# Mutating a Helical Minibinder Against a Rhodococcus WXG100 Protein

The target, a WXG100 family type VII secretion protein from Rhodococcus: MPALGGDAFKVDLQQLDSAIASMQEFTDDISEILEQVSNTVAALRVNWTGIGSDAYHDAQDRWVRGARDMTDNVTELREVAKTAHANYSNAIDANTSMWLM

The starting design, a 67-residue minibinder: SLEQLREDSDAIARVFDRIARQYSPFRAGSGPPSGAMRRASRRLNAIERDLTGVDRRLERLLEEAER

The site lies along the target's helices, spanning roughly residues 8–36 and 63–88, and mixes hydrophobic side chains with polar and acidic ones. The binder lays two helices, joined by a loop, against it. Every structure and outcome here comes from computation, with no assay behind it. Each variant is built from, and compared with, the best design so far, called the parent.

## 1. Ala40Asp and Arg43Leu

The variant carrying Ala40Asp and Arg43Leu is predicted to bind less strongly than the parent. In the parent, both binder residues touch target Phe26, and Arg43 forms salt bridges with target Glu25 and Asp29. The variant cannot be placed reliably on the target. Removing a positive charge and adding a negative one beside an acidic patch is plausibly unfavorable, though the two effects cannot be separated.

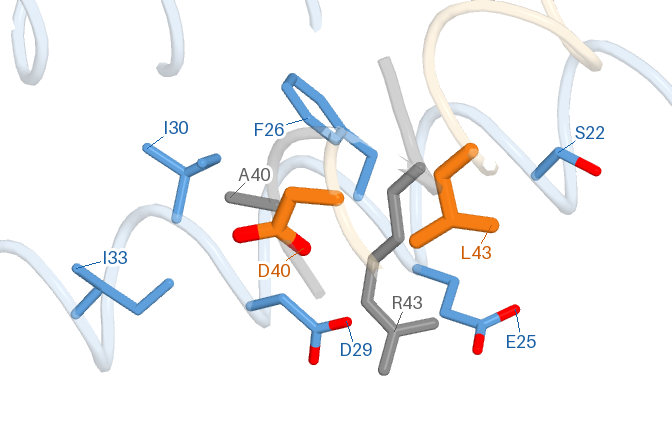
Ala40Asp and Arg43Leu near target Glu25, Phe26 and Asp29, with old side chains in gray, new ones in orange and target residues in blue. Only one of the repeated predictions is pictured each time, with dashes for its possible hydrogen bonds; the text counts only contacts that most of the models share.

## 2. Leu5Tyr and Leu58Ile

Together, Leu5Tyr and Leu58Ile render the modelled binder less sticky toward the target. Binder Leu5 rests against target Asn87 and Tyr88, while Leu58 only grazes target Asp12 and Tyr88. A bulky ring or a shifted branch might disturb this end of the interface, but no dependable binding geometry emerges to show either.

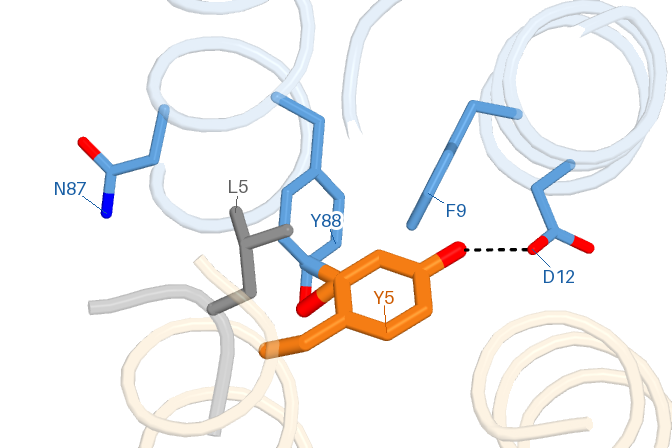
Leu5Tyr near target Asn87 and Tyr88.

## 3. Leu51Ser

With the parent as the baseline, Leu51Ser lowers predicted affinity. Binder Leu51, in the second helix, covers target Ala19 and Met23. The variant's position on the target is uncertain, but small, polar serine would be expected to leave this hydrophobic surface poorly filled.

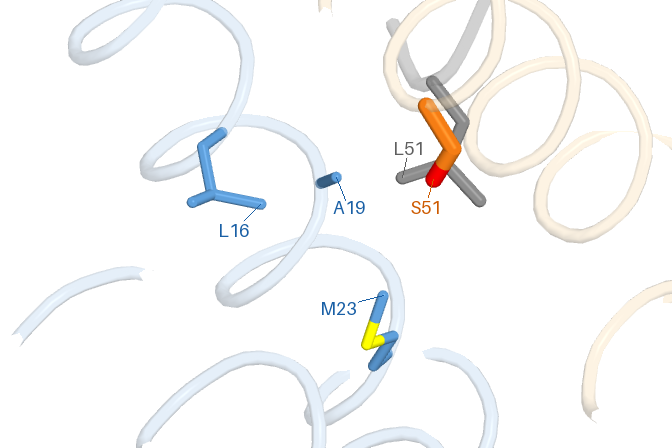
Leu51Ser near target Leu16, Ala19 and Met23.

## 4. Leu44Gln

Leu44Gln is predicted to make a looser binder. Binder Leu44 lies against the ring of target Phe26, and the variant yields no trustworthy complex. Glutamine is similar in size, so the likely problem is polarity: its amide needs hydrogen-bonding partners that a phenyl ring supplies poorly.

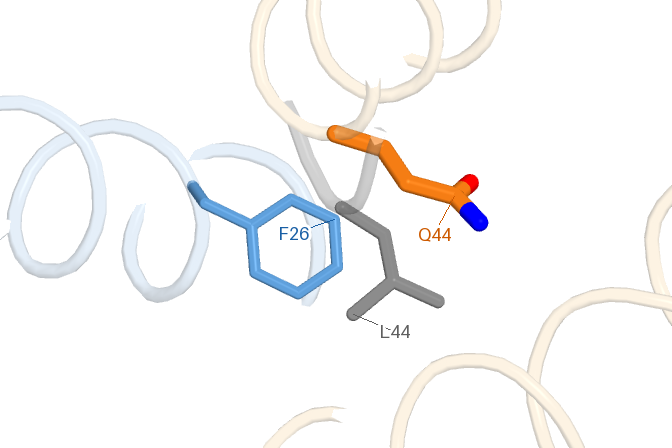
Leu44Gln beside target Phe26.

## 5. Ile47Trp

With Ile47Trp in place, the binder is expected to hold the target more loosely. Binder Ile47 fits against target Ser22, Met23 and Phe26. Tryptophan is also hydrophobic but probably too large for this space, although the modelled arrangement is too uncertain to show a clash.

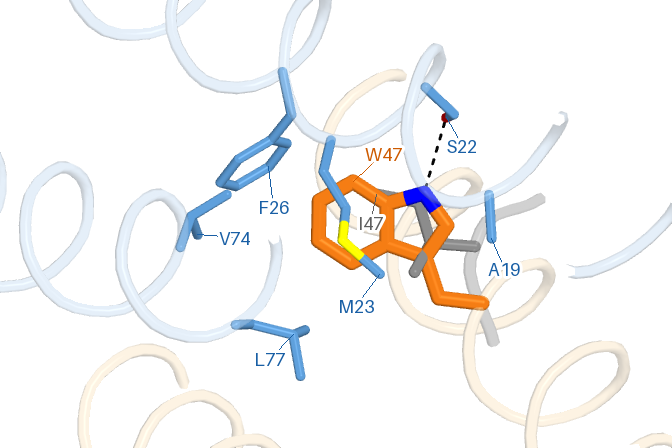
Ile47Trp near target Ser22, Met23 and Phe26.

## 6. Val15Ile

Carrying Val15Ile, the design is predicted to be a stronger binder than the parent. Binder Val15, in the first helix, touches target Glu76 and Leu77. Isoleucine keeps both and also reaches target Val80. It may fill the space better by adding a carbon while retaining valine's branch near the backbone. This variant becomes the parent.

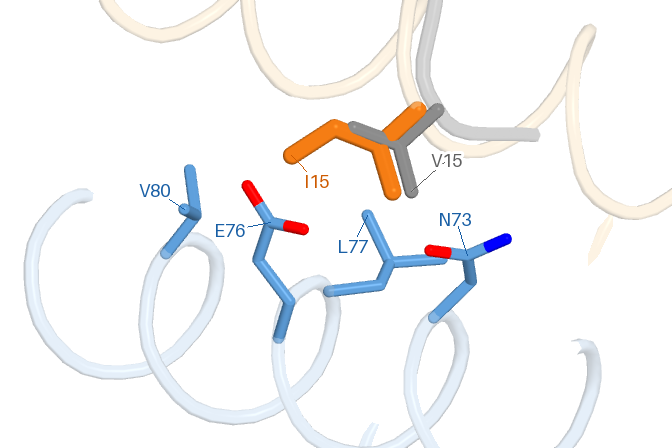
Val15Ile near target Glu76, Leu77 and Val80.

## 7. Ile19Val and Tyr23Phe

The variant combining Ile19Val and Tyr23Phe binds more strongly than the parent, by prediction. At binder position 19, the shorter valine keeps target Asn73 and Val74 but gives up Met70 and Leu77. At position 23, phenylalanine retains target Phe26 and Met70 and adds Ile30. Removing a hydroxyl may suit these hydrophobic surroundings, but neither mutation is tested alone. Both are carried forward.

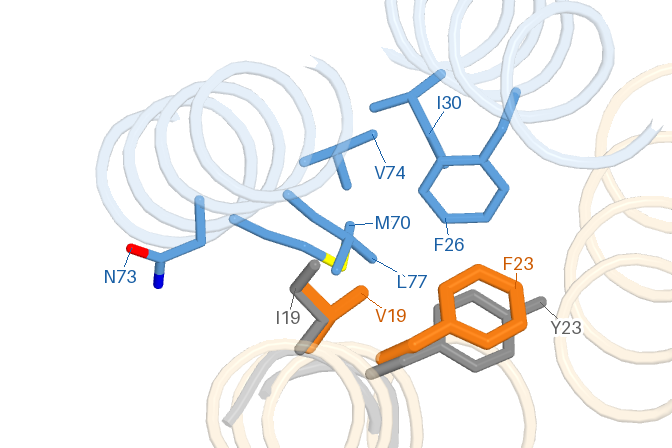
Ile19Val and Tyr23Phe among target Phe26, Ile30, Met70, Asn73 and Val74.

## 8. Arg43His

Arg43His renders the binder stickier toward the target in the prediction. In this parent, binder Arg43 lies against target Glu25 and Phe26 and forms a salt bridge with Glu25. Histidine gives up the bridge but still touches both, adds target Ser22 and hydrogen-bonds to Asp29. Binder Arg18 also settles against target Asn73. A compact ring with a well-placed polar group appears to suit this spot, and His43 is kept.

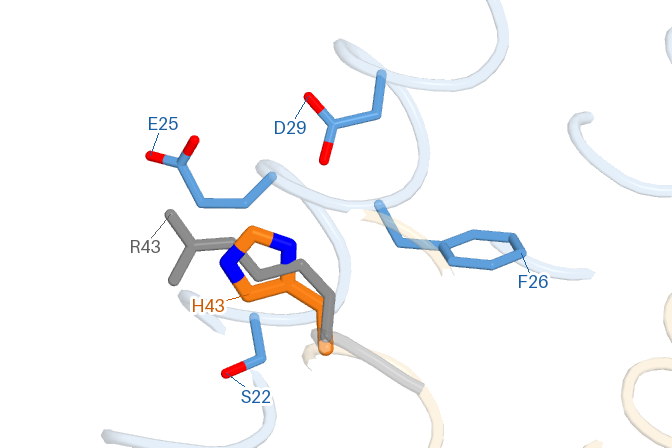
Arg43His near target Ser22, Glu25, Phe26 and Asp29.

## 9. Asp50Tyr

Relative to the parent, Asp50Tyr lowers computed affinity. Binder Asp50 hydrogen-bonds to target Gln15, Ser18 and the backbone of Ala19. Tyrosine covers the same residues without those bonds, suggesting that surface contact cannot replace this polar network. Elsewhere, binder Ile12 and Arg18 lose packing against target Val80 and Asn73, respectively.

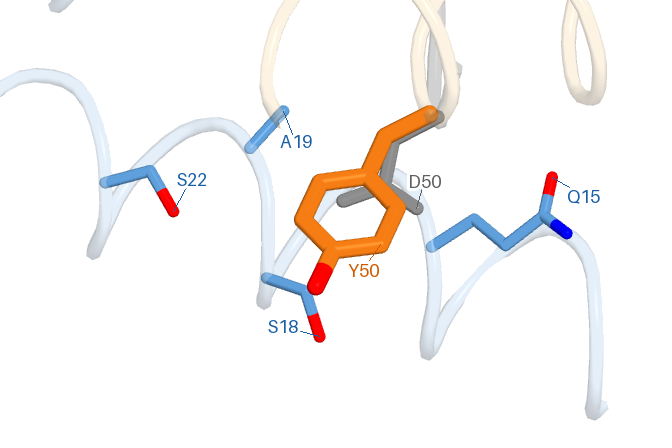
Asp50Tyr near target Gln15, Ser18 and Ala19.

## 10. Ile15Leu and Asp50Glu

Ile15Leu with Asp50Glu is predicted to give a far looser binder. Binder Leu15 touches target Glu76, Leu77 and Val80, the last of which Ile15 no longer reaches in this parent; touching Val80 is thus no guarantee of improvement. Glu50 stays against target Gln15, Ser18 and Ala19 but, like tyrosine, loses aspartate's hydrogen bonds. Its extra length may misplace the carboxylate, though either mutation could contribute to the drop.

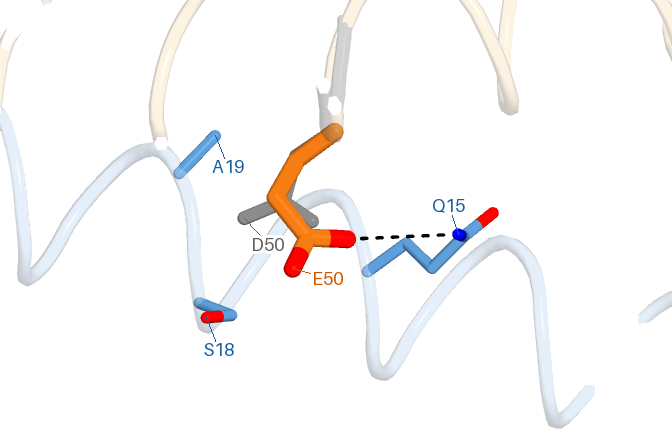
Asp50Glu near target Gln15, Ser18 and Ala19.

## 11. Phe26Pro

Once Phe26Pro is introduced, the modelled binder holds the target much more loosely. Binder Phe26, late in the first helix, nestles against target Trp63, Gly66, Ala67 and Met70. Proline makes no persistent contact, and binder Ala36, Met37 and His43 each lose a contact too. The mutation removes a large hydrophobic anchor and probably distorts the helix as well.

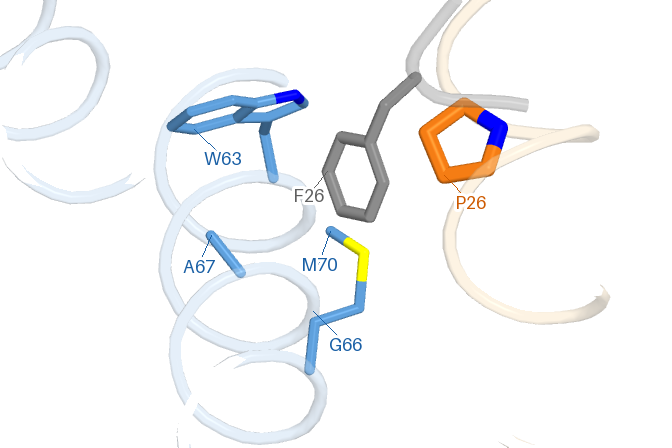
Binder Phe26Pro near target Trp63, Gly66, Ala67 and Met70.

## 12. Arg39Lys

Carrying Arg39Lys, the design is expected to be a much weaker binder than the parent. Binder Arg39 forms salt bridges with both target Asp29 and Glu32, whereas lysine keeps only Glu32. Nearby, binder Ala36 and Met37 lose touch with target Glu32 and Ile33, respectively, and contacts gained elsewhere do not compensate. The charge is unchanged, so arginine's broad guanidinium group, able to span two carboxylates, probably matters.

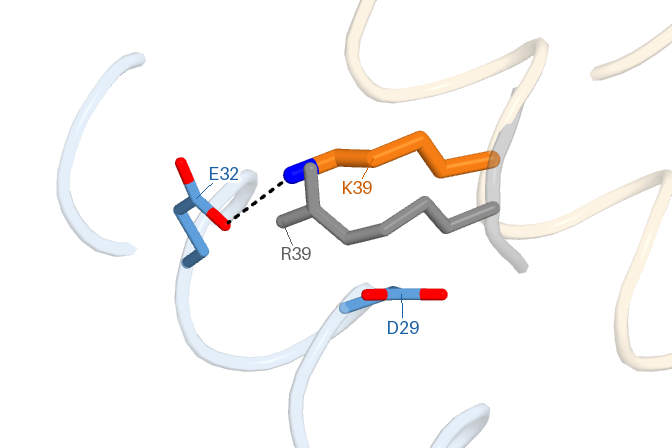
Arg39Lys near target Asp29 and Glu32.

## 13. Arg57Thr

The Arg57Thr variant is predicted to bind less strongly than the parent. Binder Arg57 lies along target Val11 and Asp12, forming a salt bridge with Asp12 and a hydrogen bond to Gln15. Threonine touches and hydrogen-bonds to Asp12 alone. The loss of both charge and reach is the likely cost.

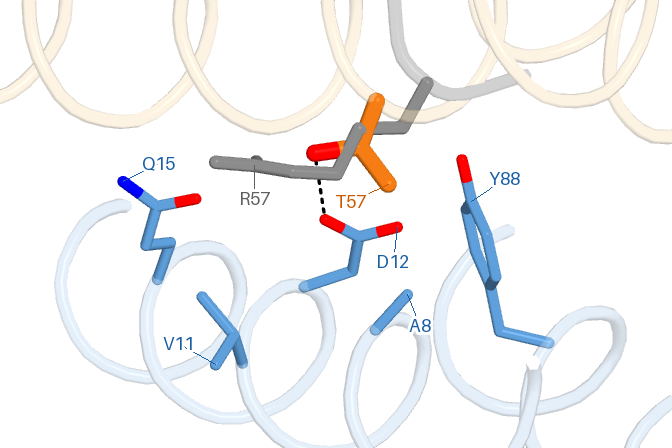
Arg57Thr near target Val11, Asp12 and Gln15.

## 14. Phe26Met and His43Leu

Together, Phe26Met and His43Leu leave the modelled binder less sticky toward the target. Binder Met26 retains target Trp63, Ala67 and Met70, loses Gly66 and gains a backbone hydrogen bond to Trp63. Leu43 keeps histidine's packing partners but cannot hydrogen-bond to target Asp29. Binder Gln22 also loses its bond to target Asp69. The missing polar interactions or the loss of the phenyl ring could each be responsible.

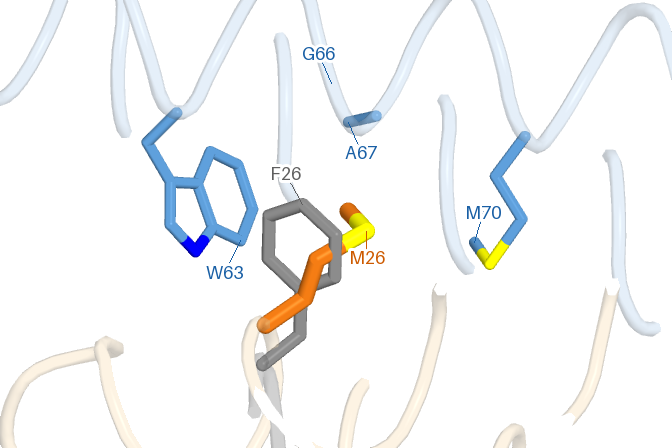
Binder Phe26Met near target Trp63, Gly66, Ala67 and Met70.

## 15. His43Tyr

Against the parent, His43Tyr sharply lowers predicted affinity. Binder Tyr43 still touches target Ser22, Glu25 and Phe26, but the hydrogen bond to Asp29 disappears. More distant contacts also go, including that between binder Gln22 and target Asp69. A ring alone seems insufficient: the longer tyrosine may misplace its polar group and shift the binder.

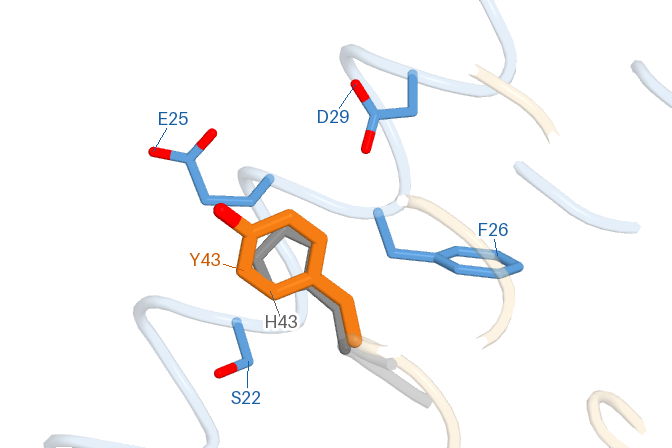
His43Tyr near target Ser22, Glu25, Phe26 and Asp29.

## 16. Leu51Ser

Made in the present parent, Leu51Ser is predicted to give a far looser binder. Here binder Leu51 rests on target Ala19, and with serine the complex again has no well-defined arrangement. The same direction of effect in two backgrounds suggests that this position needs hydrophobic bulk.

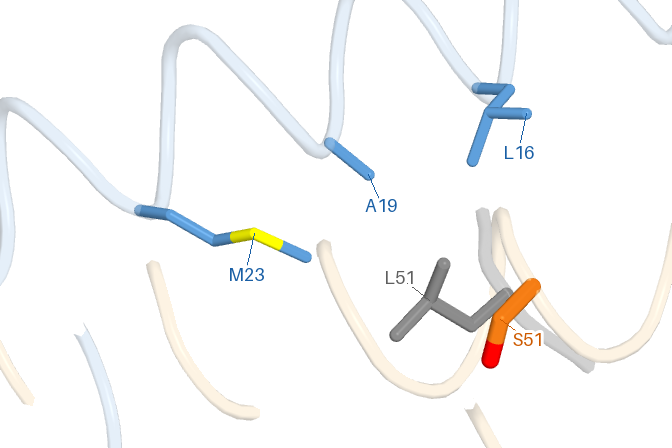
Leu51Ser near target Leu16, Ala19 and Met23.

## 17. Pro32Leu and Asp55Ala

With Pro32Leu and Asp55Ala, the binder is expected to hold the target more tightly. In the parent, neither Pro32, in the loop, nor Asp55, in the second helix, makes a lasting target contact. Leu32 merely brushes target Gln36, and Ala55 still makes none, so direct contacts do not explain the gain.

Binder Phe26, however, trades target Gly66 for Ile30 and Ile33 and gains a backbone hydrogen bond to Trp63, while binder Phe23 loses target Ile30. A freer loop, or alanine's preference for helices, may let the binder reseat itself. Both mutations are kept, with the credit unresolved.

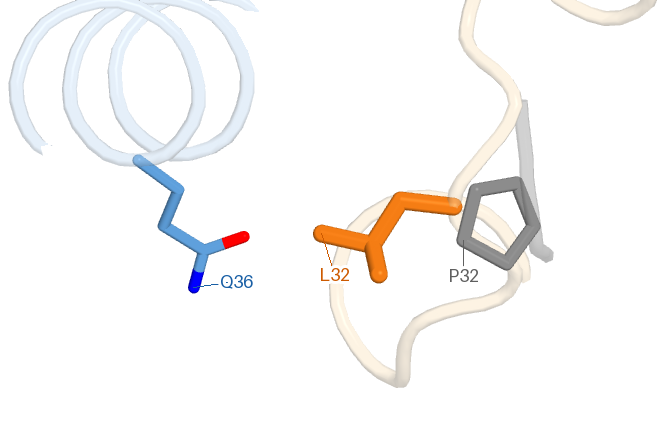
Pro32Leu near target Gln36.

## What the target wants from a binder

The best design overall carries Val15Ile, Ile19Val, Tyr23Phe, Pro32Leu, Arg43His and Asp55Ala. It is predicted to bind far better than the starting design, and its interface is modelled with confidence.

Its sequence is: SLEQLREDSDAIARIFDRVARQFSPFRAGSGLPSGAMRRASRHLNAIERDLTGVARRLERLLEEAER

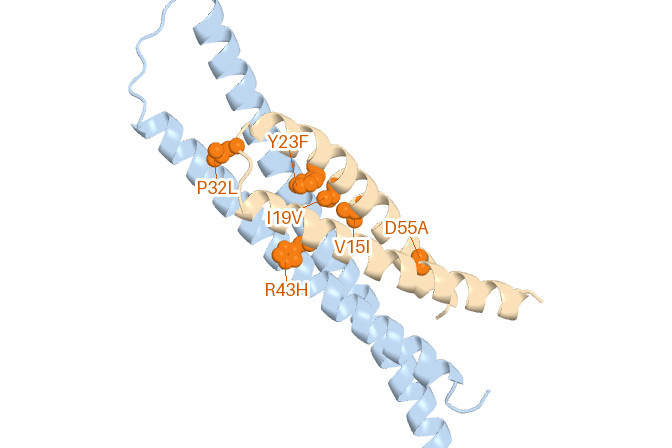
The final complex, with the target in pale blue, the binder in pale orange and side chains that differ from the start as orange spheres.

The predictions favor a closely fitted hydrophobic core. On the binder's first helix, this means isoleucine at 15 against target Leu77, the pairing of Val19 with Phe23, and a large nonpolar side chain, so far best as phenylalanine, at 26 beside target Trp63 and Met70. On the second helix, it means medium-sized aliphatic side chains at 44, 47 and 51, facing target Phe26, Met23 and Ala19.

Around that core, they favor polar groups of particular shape and reach: binder Arg39 spanning target Asp29 and Glu32, His43 bonding to target Asp29, Asp50 engaging target Gln15 and Ser18, and Arg57 pairing with target Asp12. Leu32 and Ala55 are favored as a pair, probably indirectly.

The changes to avoid, by these predictions, are polar residues at binder positions 44 and 51, tryptophan at 47, proline at 26, tyrosine at 43 or 50, and a short neutral side chain at 57. Even a swap that preserves charge, such as lysine for Arg39, can be costly when it drops a partner on the target.